Q: What is the target, and where does the binder sit on it?

A: It is an HK97 gp10 family phage protein from Sulfobacillus. The site is a largely hydrophobic surface formed by several helices, bordered by charged residues and both ends of the chain. Every structure and outcome here comes from prediction, and no binding has been measured.

Q: The target sequence is: MAKDDLSFELLAAGLRRDSQDLGRFAEVLATKLEAALPGQVTVTRQGGLFQKVKPVKTVTVQLDPWHYELSVDQGRPTTRRVKRVRGVAIKTEPLSLAAWIEELAKSLYEAAQNEEAARLALERFLIQP

The starting minibinder is: SRERLVDRYARFRREVVEALRAGSPSAARRIDEFERFVDRHEREPANREFLREVIRRLRRIARLVRREGPTPEVDEAAMLAFLKFQLGLLLLA

This is the structural model for those sequences.
Amino acid sequence: MAKDDLSFELLAAGLRRDSQDLGRFAEVLATKLEAALPGQVTVTRQGGLFQKVKPVKTVTVQLDPWHYELSVDQGRPTTRRVKRVRGVAIKTEPLSLAAWIEELAKSLYEAAQNEEAARLALERFLIQP
Amino acid sequence: SRERLVDRYARFRREVVEALRAGSPSAARRIDEFERFVDRHEREPANREFLREVIRRLRRIARLVRREGPTPEVDEAAMLAFLKFQLGLLLLA
Repeated sequence: MAKDDLSFELLAAGLRRDSQDLGRFAEVLATKLEAALPGQVTVTRQGGLFQKVKPVKTVTVQLDPWHYELSVDQGRPTTRRVKRVRGVAIKTEPLSLAAWIEELAKSLYEAAQNEEAARLALERFLIQP
Repeated sequence: SRERLVDRYARFRREVVEALRAGSPSAARRIDEFERFVDRHEREPANREFLREVIRRLRRIARLVRREGPTPEVDEAAMLAFLKFQLGLLLLA
């Protein structure tokens, strides 16, 4: 376990206490990852058909075999990754937000090593403003 | 404002990443400039600690690139640090 995780844990703890900050984080994360990984990000939203603004409820990032899930339901964050084989969840691993980000980063890097398109998309993600 | 500050951090991140990937000797100077900017402008303790940890990692990577060149191990360490930096900035925003 890297000692660098302590700074992420402190930063993530601050975010968990403010539901508006968590919602904003989820919106920005979904947007940036959709741009980098088209077709691999699924966003569900709260609210009815007539609401103009529908805040993010869940973000799922597919980096096979792992699906990285962030939920902001009822203002409480839950972060986990789910290993899926042929659509069937075979392992569910709850993670702290900081650990979730760490494992997501590792899976993104691994995808970039295995596919040129994923590599180019990930390099574009790294230089986004 | 917070938005402007995070935009400046993102700019520093991009400049440092570009310098490190190019093997440019300017990488160390850009990391020093980033550190001075953080010390001057970032008032939130958790944000400052995160950014100081990023700076520490970037300096380590700069030394490894200079000493060993772009080995697969150094490339992996650098890319993971860059990804964590980018994702961490979303937490600061």

In the first trial, does the binder gain or lose affinity with E76->K, L83->I and L90->A, all in helix 4?

A: It gains a great deal of predicted affinity, and all three are kept. Position 76 reverses its charge but still rests against target Y109. I83 retains target A105, L108, Y109 and L122 while letting go of F125 and L126. The smaller A90 stays on target F25 and L29 and trades K32 for V28. This trial alone cannot divide the credit.

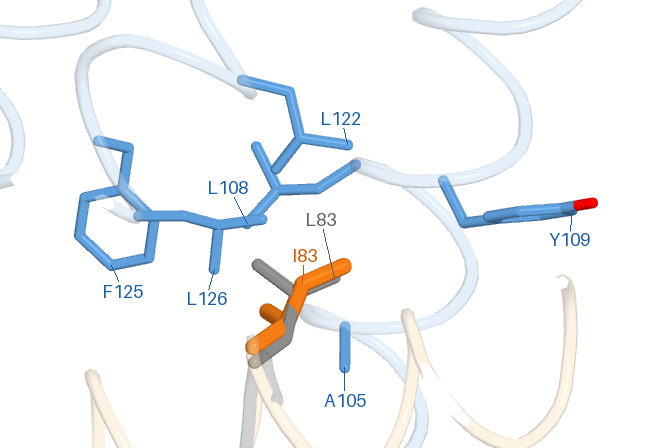
L83->I beside target A105, L108, Y109, L122, F125 and L126, with the old side chain gray, the new one orange and target residues blue. In every panel, a dashed line is a polar contact in that particular model; a bond that most other predictions lack is treated as absent in the text.

Q: Would K76->L outcompete the best design so far?

A: No, it is predicted to lose heavily. K76 lies against target Y109, and with leucine the binder has no reliable placement. Lysine offers a hydrocarbon stem and a charged tip, so hydrophobicity alone seems insufficient here.

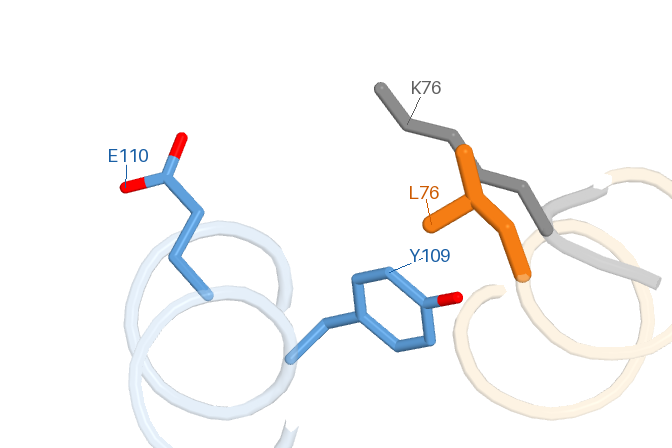
K76->L beside target Y109 and E110.

Q: Can K76->E, restoring the starting residue, out-bind the lysine version?

A: No, it falls far short in the prediction, and the contact with target Y109 gives way to an uncertain binding mode. Lysine therefore matters when I83 and A90 are present, perhaps because a positive charge suits the tyrosine ring and nearby target E110.

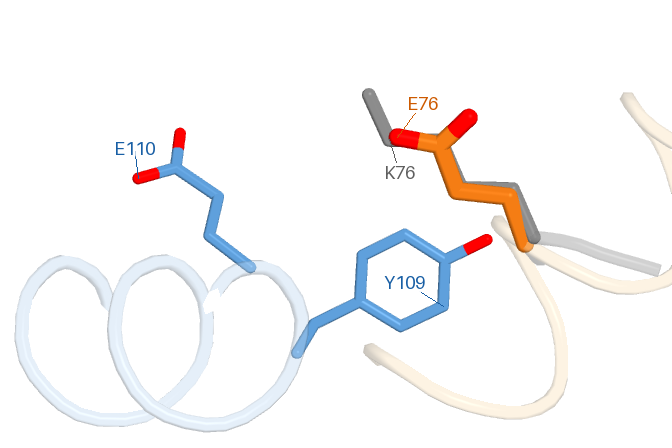
K76->E with target Y109 and E110.

Q: Tell me whether D7->R, in helix 1, gains or loses affinity.

A: It gains predicted affinity and is carried forward. D7 only grazes target P129, R7 has no lasting partner on the target, and binder R57 loses its salt bridge to target D4. These contacts do not explain the improvement.

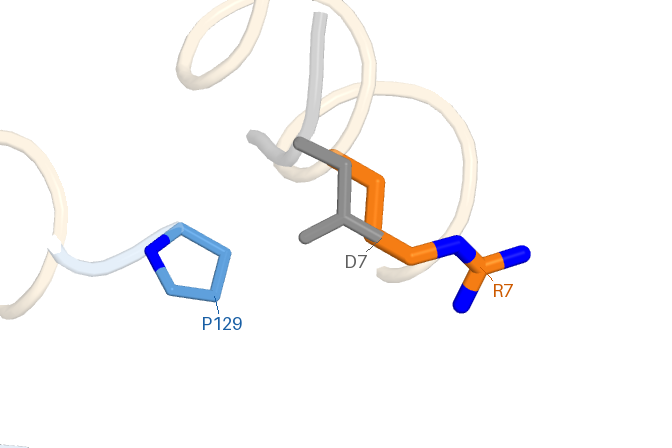
D7->R near target P129.

Q: Would M79->V with L80->Y outcompete the best design so far?

A: No, the pair would be expected to lose by a wide margin. In helix 4, M79 spans target Y109, L122 and L126, and the shorter valine misses L126. Y80 meets target K106 and Y109 just as leucine does, while binder I83 shifts from target Y109 to F125. Reduced reach at 79 or extra bulk at 80 could be responsible.

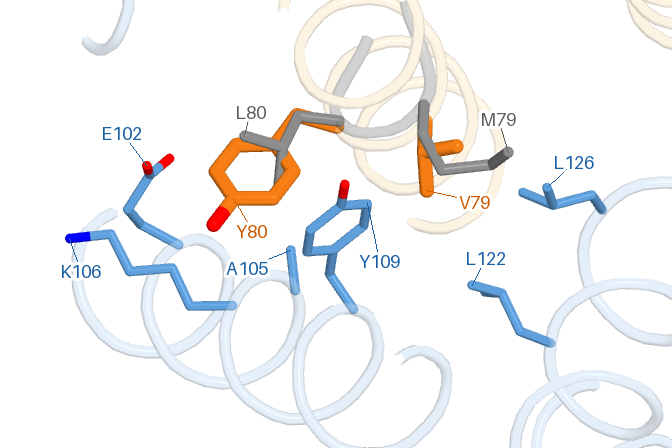
M79->V and L80->Y among target K106, Y109, L122 and L126.

Q: Can the E3->S variant out-bind the best design so far?

A: No, its modelled binding is weaker. Neither residue, near the start of helix 1, holds a steady contact with the target. Contacts shift elsewhere, with binder M79 leaving target L122 and binder L80 reaching target A105, but the cause is unclear.

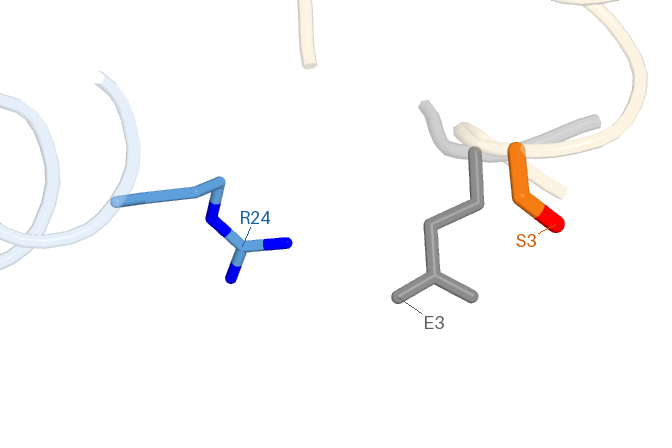
E3->S with target R24.

Q: Does affinity rise or fall with M79->Y, I83->L and Q86->E?

A: Predicted affinity falls sharply, and no dependable complex emerges. In the best design so far, M79 and I83 cover the patch around target Y109 and L122, while Q86 hydrogen-bonds to the backbone of target F125 and Q128. Glutamate lacks glutamine's hydrogen-bond donor, and tyrosine may crowd the patch, but the substitutions are not separated.

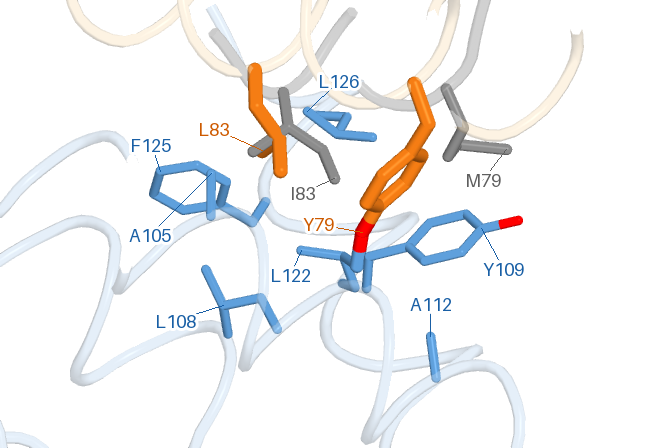
M79->Y and I83->L among target A105, L108, Y109, L122 and L126.

Q: Would a variant with R13->P and E53->R win a competition for the target?

A: No, it is predicted to lose badly, and its position on the target is uncertain. R13 hydrogen-bonds to the backbone of target L126 and Q128, whereas E53, in helix 3, only brushes target L6. Proline cannot donate those bonds and tends to break helices, which makes it a plausible, though unproven, cause.

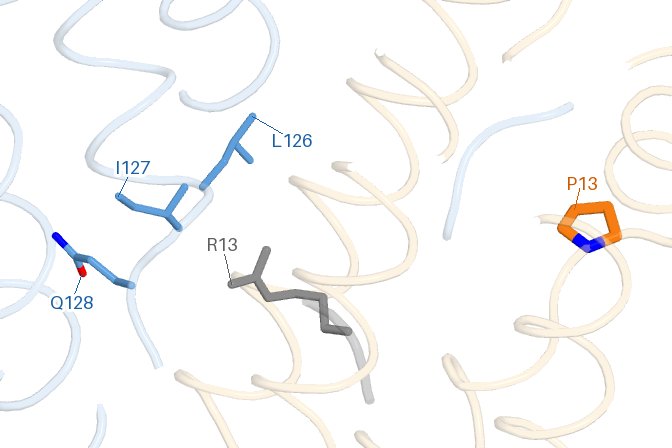
R13->P, overlaid on the earlier design's pose, beside target L126, I127 and Q128.

Q: Can E3->M, R13->E and K84->R together out-bind the best design so far?

A: No, computed binding falls far short. M3 merely skims target R24. R84 keeps lysine's salt bridge to target E102 and adds one to D4, but leaves L6 and A105. E13 loses arginine's backbone hydrogen bonds, and those of binder Q86 vanish too. Releasing the target's C-terminal end may outweigh the added salt bridge.

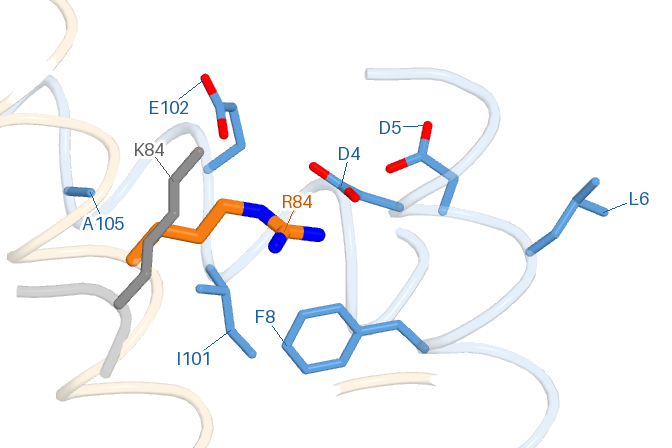
K84->R among target D4, L6, F8, E102 and A105.

Q: Does V54->Q, in helix 3, gain or lose affinity?

A: It is predicted to gain, and it joins the best design so far. Valine rests on target L6, while glutamine lightly touches D4, S7 and F8. Binder R14, F50 and L80 pick up target I127, S7 and A105, respectively. A polar side chain may suit this partly polar edge and let the rest of the interface settle.

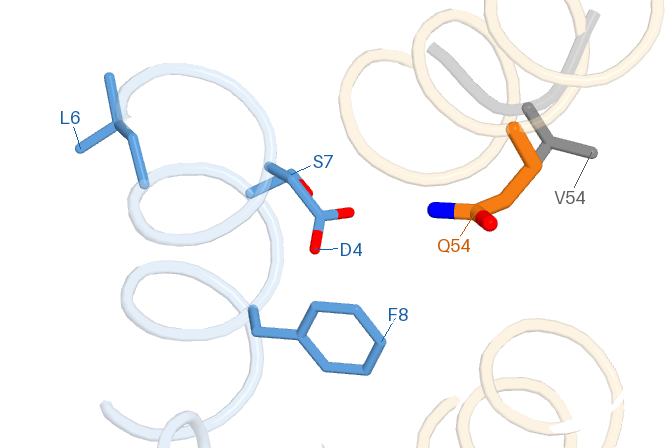
V54->Q beside target D4, L6, S7 and F8.

Q: Would K76->I outcompete that design?

A: No, it would be expected to trail far behind. Where lysine lies on target Y109, isoleucine leaves the binder without a convincing fit. Like leucine and glutamate, it removes the positive charge, which suggests that the charge is what counts.

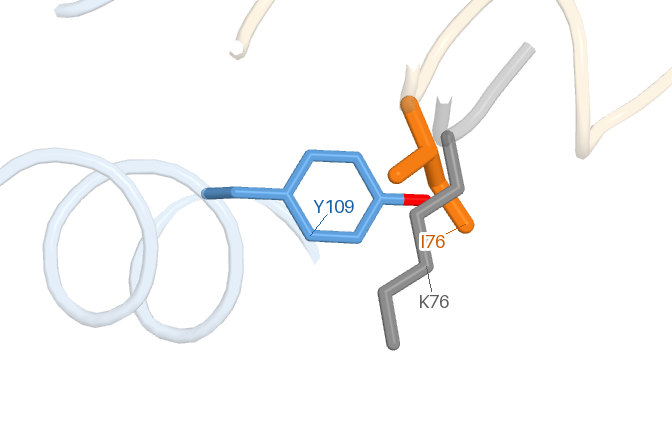
K76->I, overlaid on the earlier design's pose, beside target Y109.

Q: Can L87->Y, in helix 4, out-bind the leucine version?

A: No, its predicted binding is much weaker. L87 nestles among target I101, L104 and F125. Tyrosine leaves L104 and reaches L29 and L33, while binder M79 and I83 lose target L122 and L108, respectively. The larger ring and its hydroxyl probably fit this hydrophobic pocket poorly.

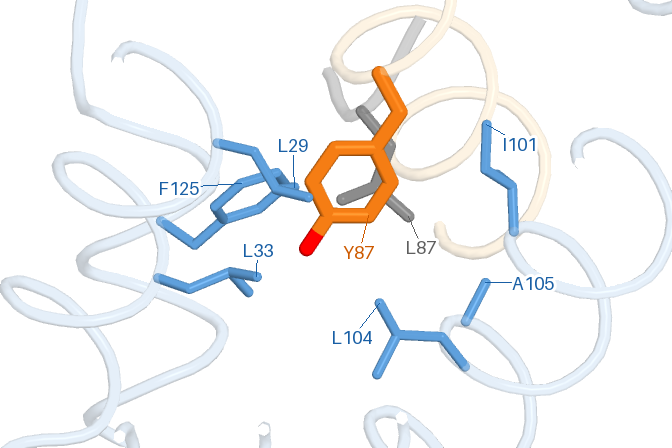
L87->Y among target L29, L33, I101, L104 and F125.

Q: Tell me whether D75->P gains or loses affinity.

A: It loses a large amount of predicted affinity. D75 hardly reaches target Y109, and proline has no stable target contact. Further off, binder R21 loses its salt bridge to target E123, and binder R14 and K84 leave target I127 and F8. Proline may distort helix 4 and shift how the whole binder sits.

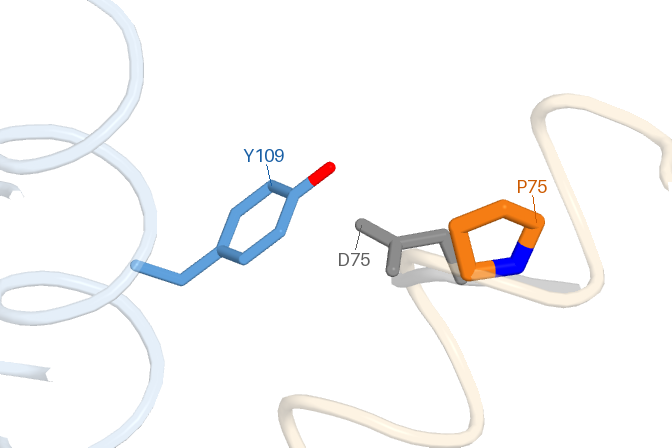
D75->P near target Y109.

Q: Would E49->H with L92->Y outcompete the best design so far?

A: No, the prediction puts it far behind. In helix 3, H49 makes fuller contact with target S7 than glutamate does, but Y92, at the end of helix 4, gives up leucine's contact with target L11. The salt bridge from binder R21 to target E123 also goes. Either substitution could be at fault.

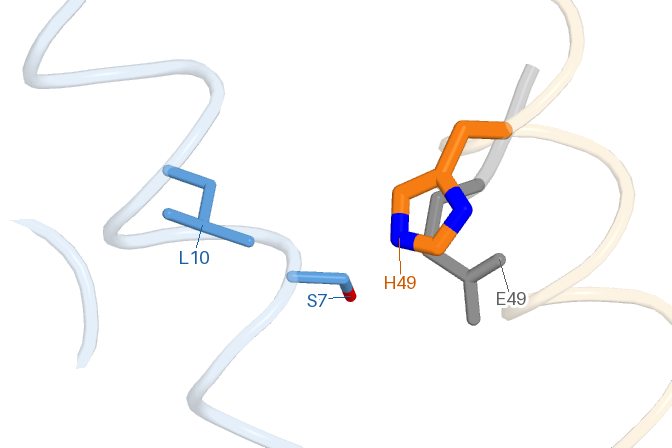
E49->H beside target S7 and L10.

Q: Can A10->S with R14->M out-bind the best design so far?

A: No, they roughly tie in predicted binding, so neither substitution is kept. Serine rests on target P129 as alanine does. M14 exchanges arginine's packing against target I127 for glancing contacts with I127, Q128 and P129. This part of helix 1 seems to tolerate the pair.

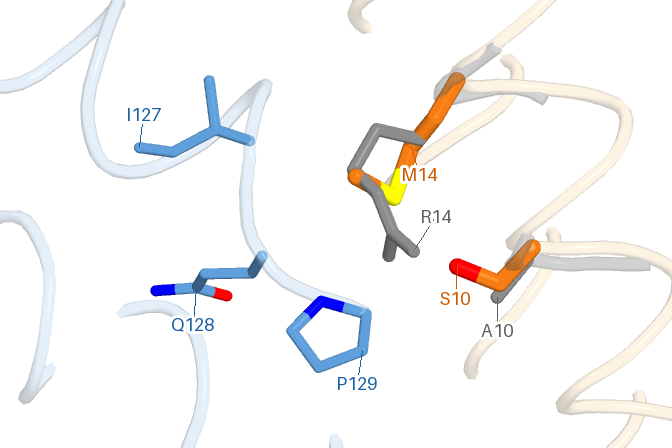
A10->S and R14->M beside target I127, Q128 and P129.

Q: Does E53->K gain or lose affinity?

A: Neither; predicted affinity is about the same, and E53 stays. Glutamate lies against target K3, while lysine just brushes target S7. That reversing the charge does so little suggests this position contributes no decisive charge pairing.

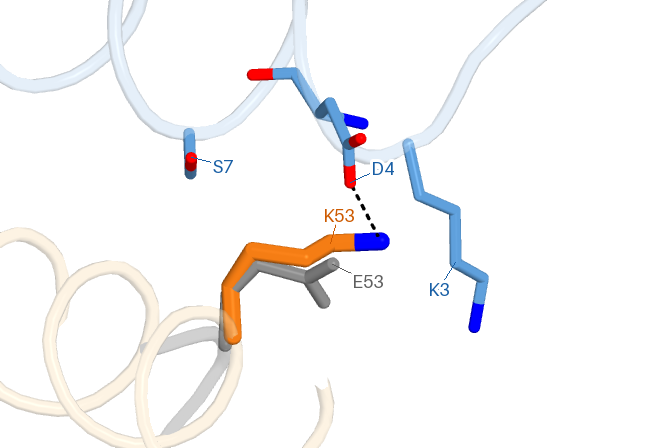
E53->K near target K3, D4 and S7.

Q: Would N47->K with K84->L outcompete the best design so far?

A: Yes, by the prediction it plausibly would, and both are kept. In helix 3, K47 settles against target L11, which asparagine scarcely reaches. L84 gives up lysine's salt bridges to target D4 and E102, keeps F8 and adds I101 and A105. Binder L91 also gains target I101, although binder L92 leaves target L11. Hydrophobic packing may repay the lost salt bridges, but neither substitution is tested alone.

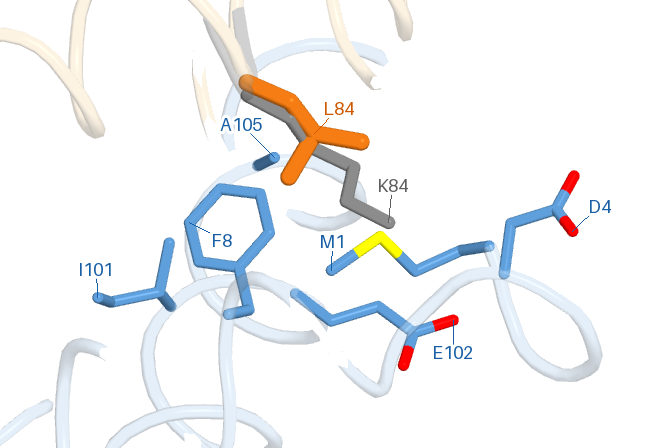
K84->L among target D4, F8, I101, E102 and A105.

Q: Which design is best overall?

A: It carries D7->R, N47->K, V54->Q, E76->K, L83->I, K84->L and L90->A. It is predicted to bind far better than the start, with a confidently modelled interface.

Its sequence is: SRERLVRRYARFRREVVEALRAGSPSAARRIDEFERFVDRHEREPAKREFLREQIRRLRRIARLVRREGPTPEVDKAAMLAFILFQLGLALLA

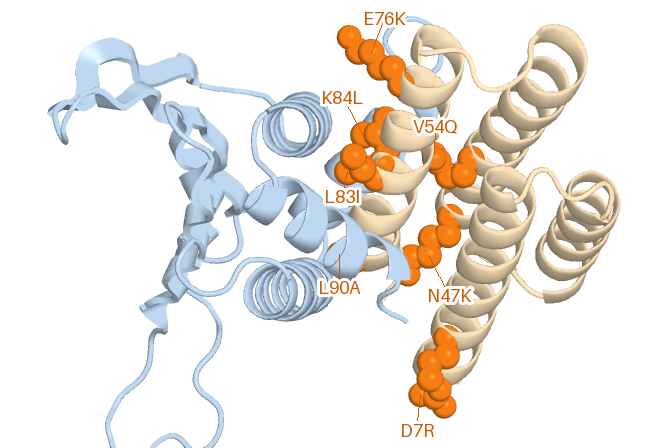
The whole final complex, with the target pale blue, the binder pale orange and side chains that differ from the start as orange spheres.

Q: What does this target want from a binder?

A: The predictions favor an aliphatic face on helix 4. Binder M79, L80 and I83 surround target Y109, while binder L84, L87, A90 and L91 cover the surface that includes target F8, F25, I101 and F125. At binder position 76, lysine is strongly preferred to leucine, isoleucine or glutamate. From helix 3, K47 and F50 add packing around target L11.

Around that core, the favored design uses polar side chains. Binder R13 and Q86 hydrogen-bond to the target's C-terminal backbone, and binder R21 pairs with target E123. Arginine at 7 and glutamine at 54 are also preferred despite little direct contact.

The predictions argue against proline at 75, tyrosine at 87 and serine at 3. They also disfavor the variants that replace R13, M79 or Q86 or put tyrosine at 80 or 92, though that evidence comes only from combined substitutions.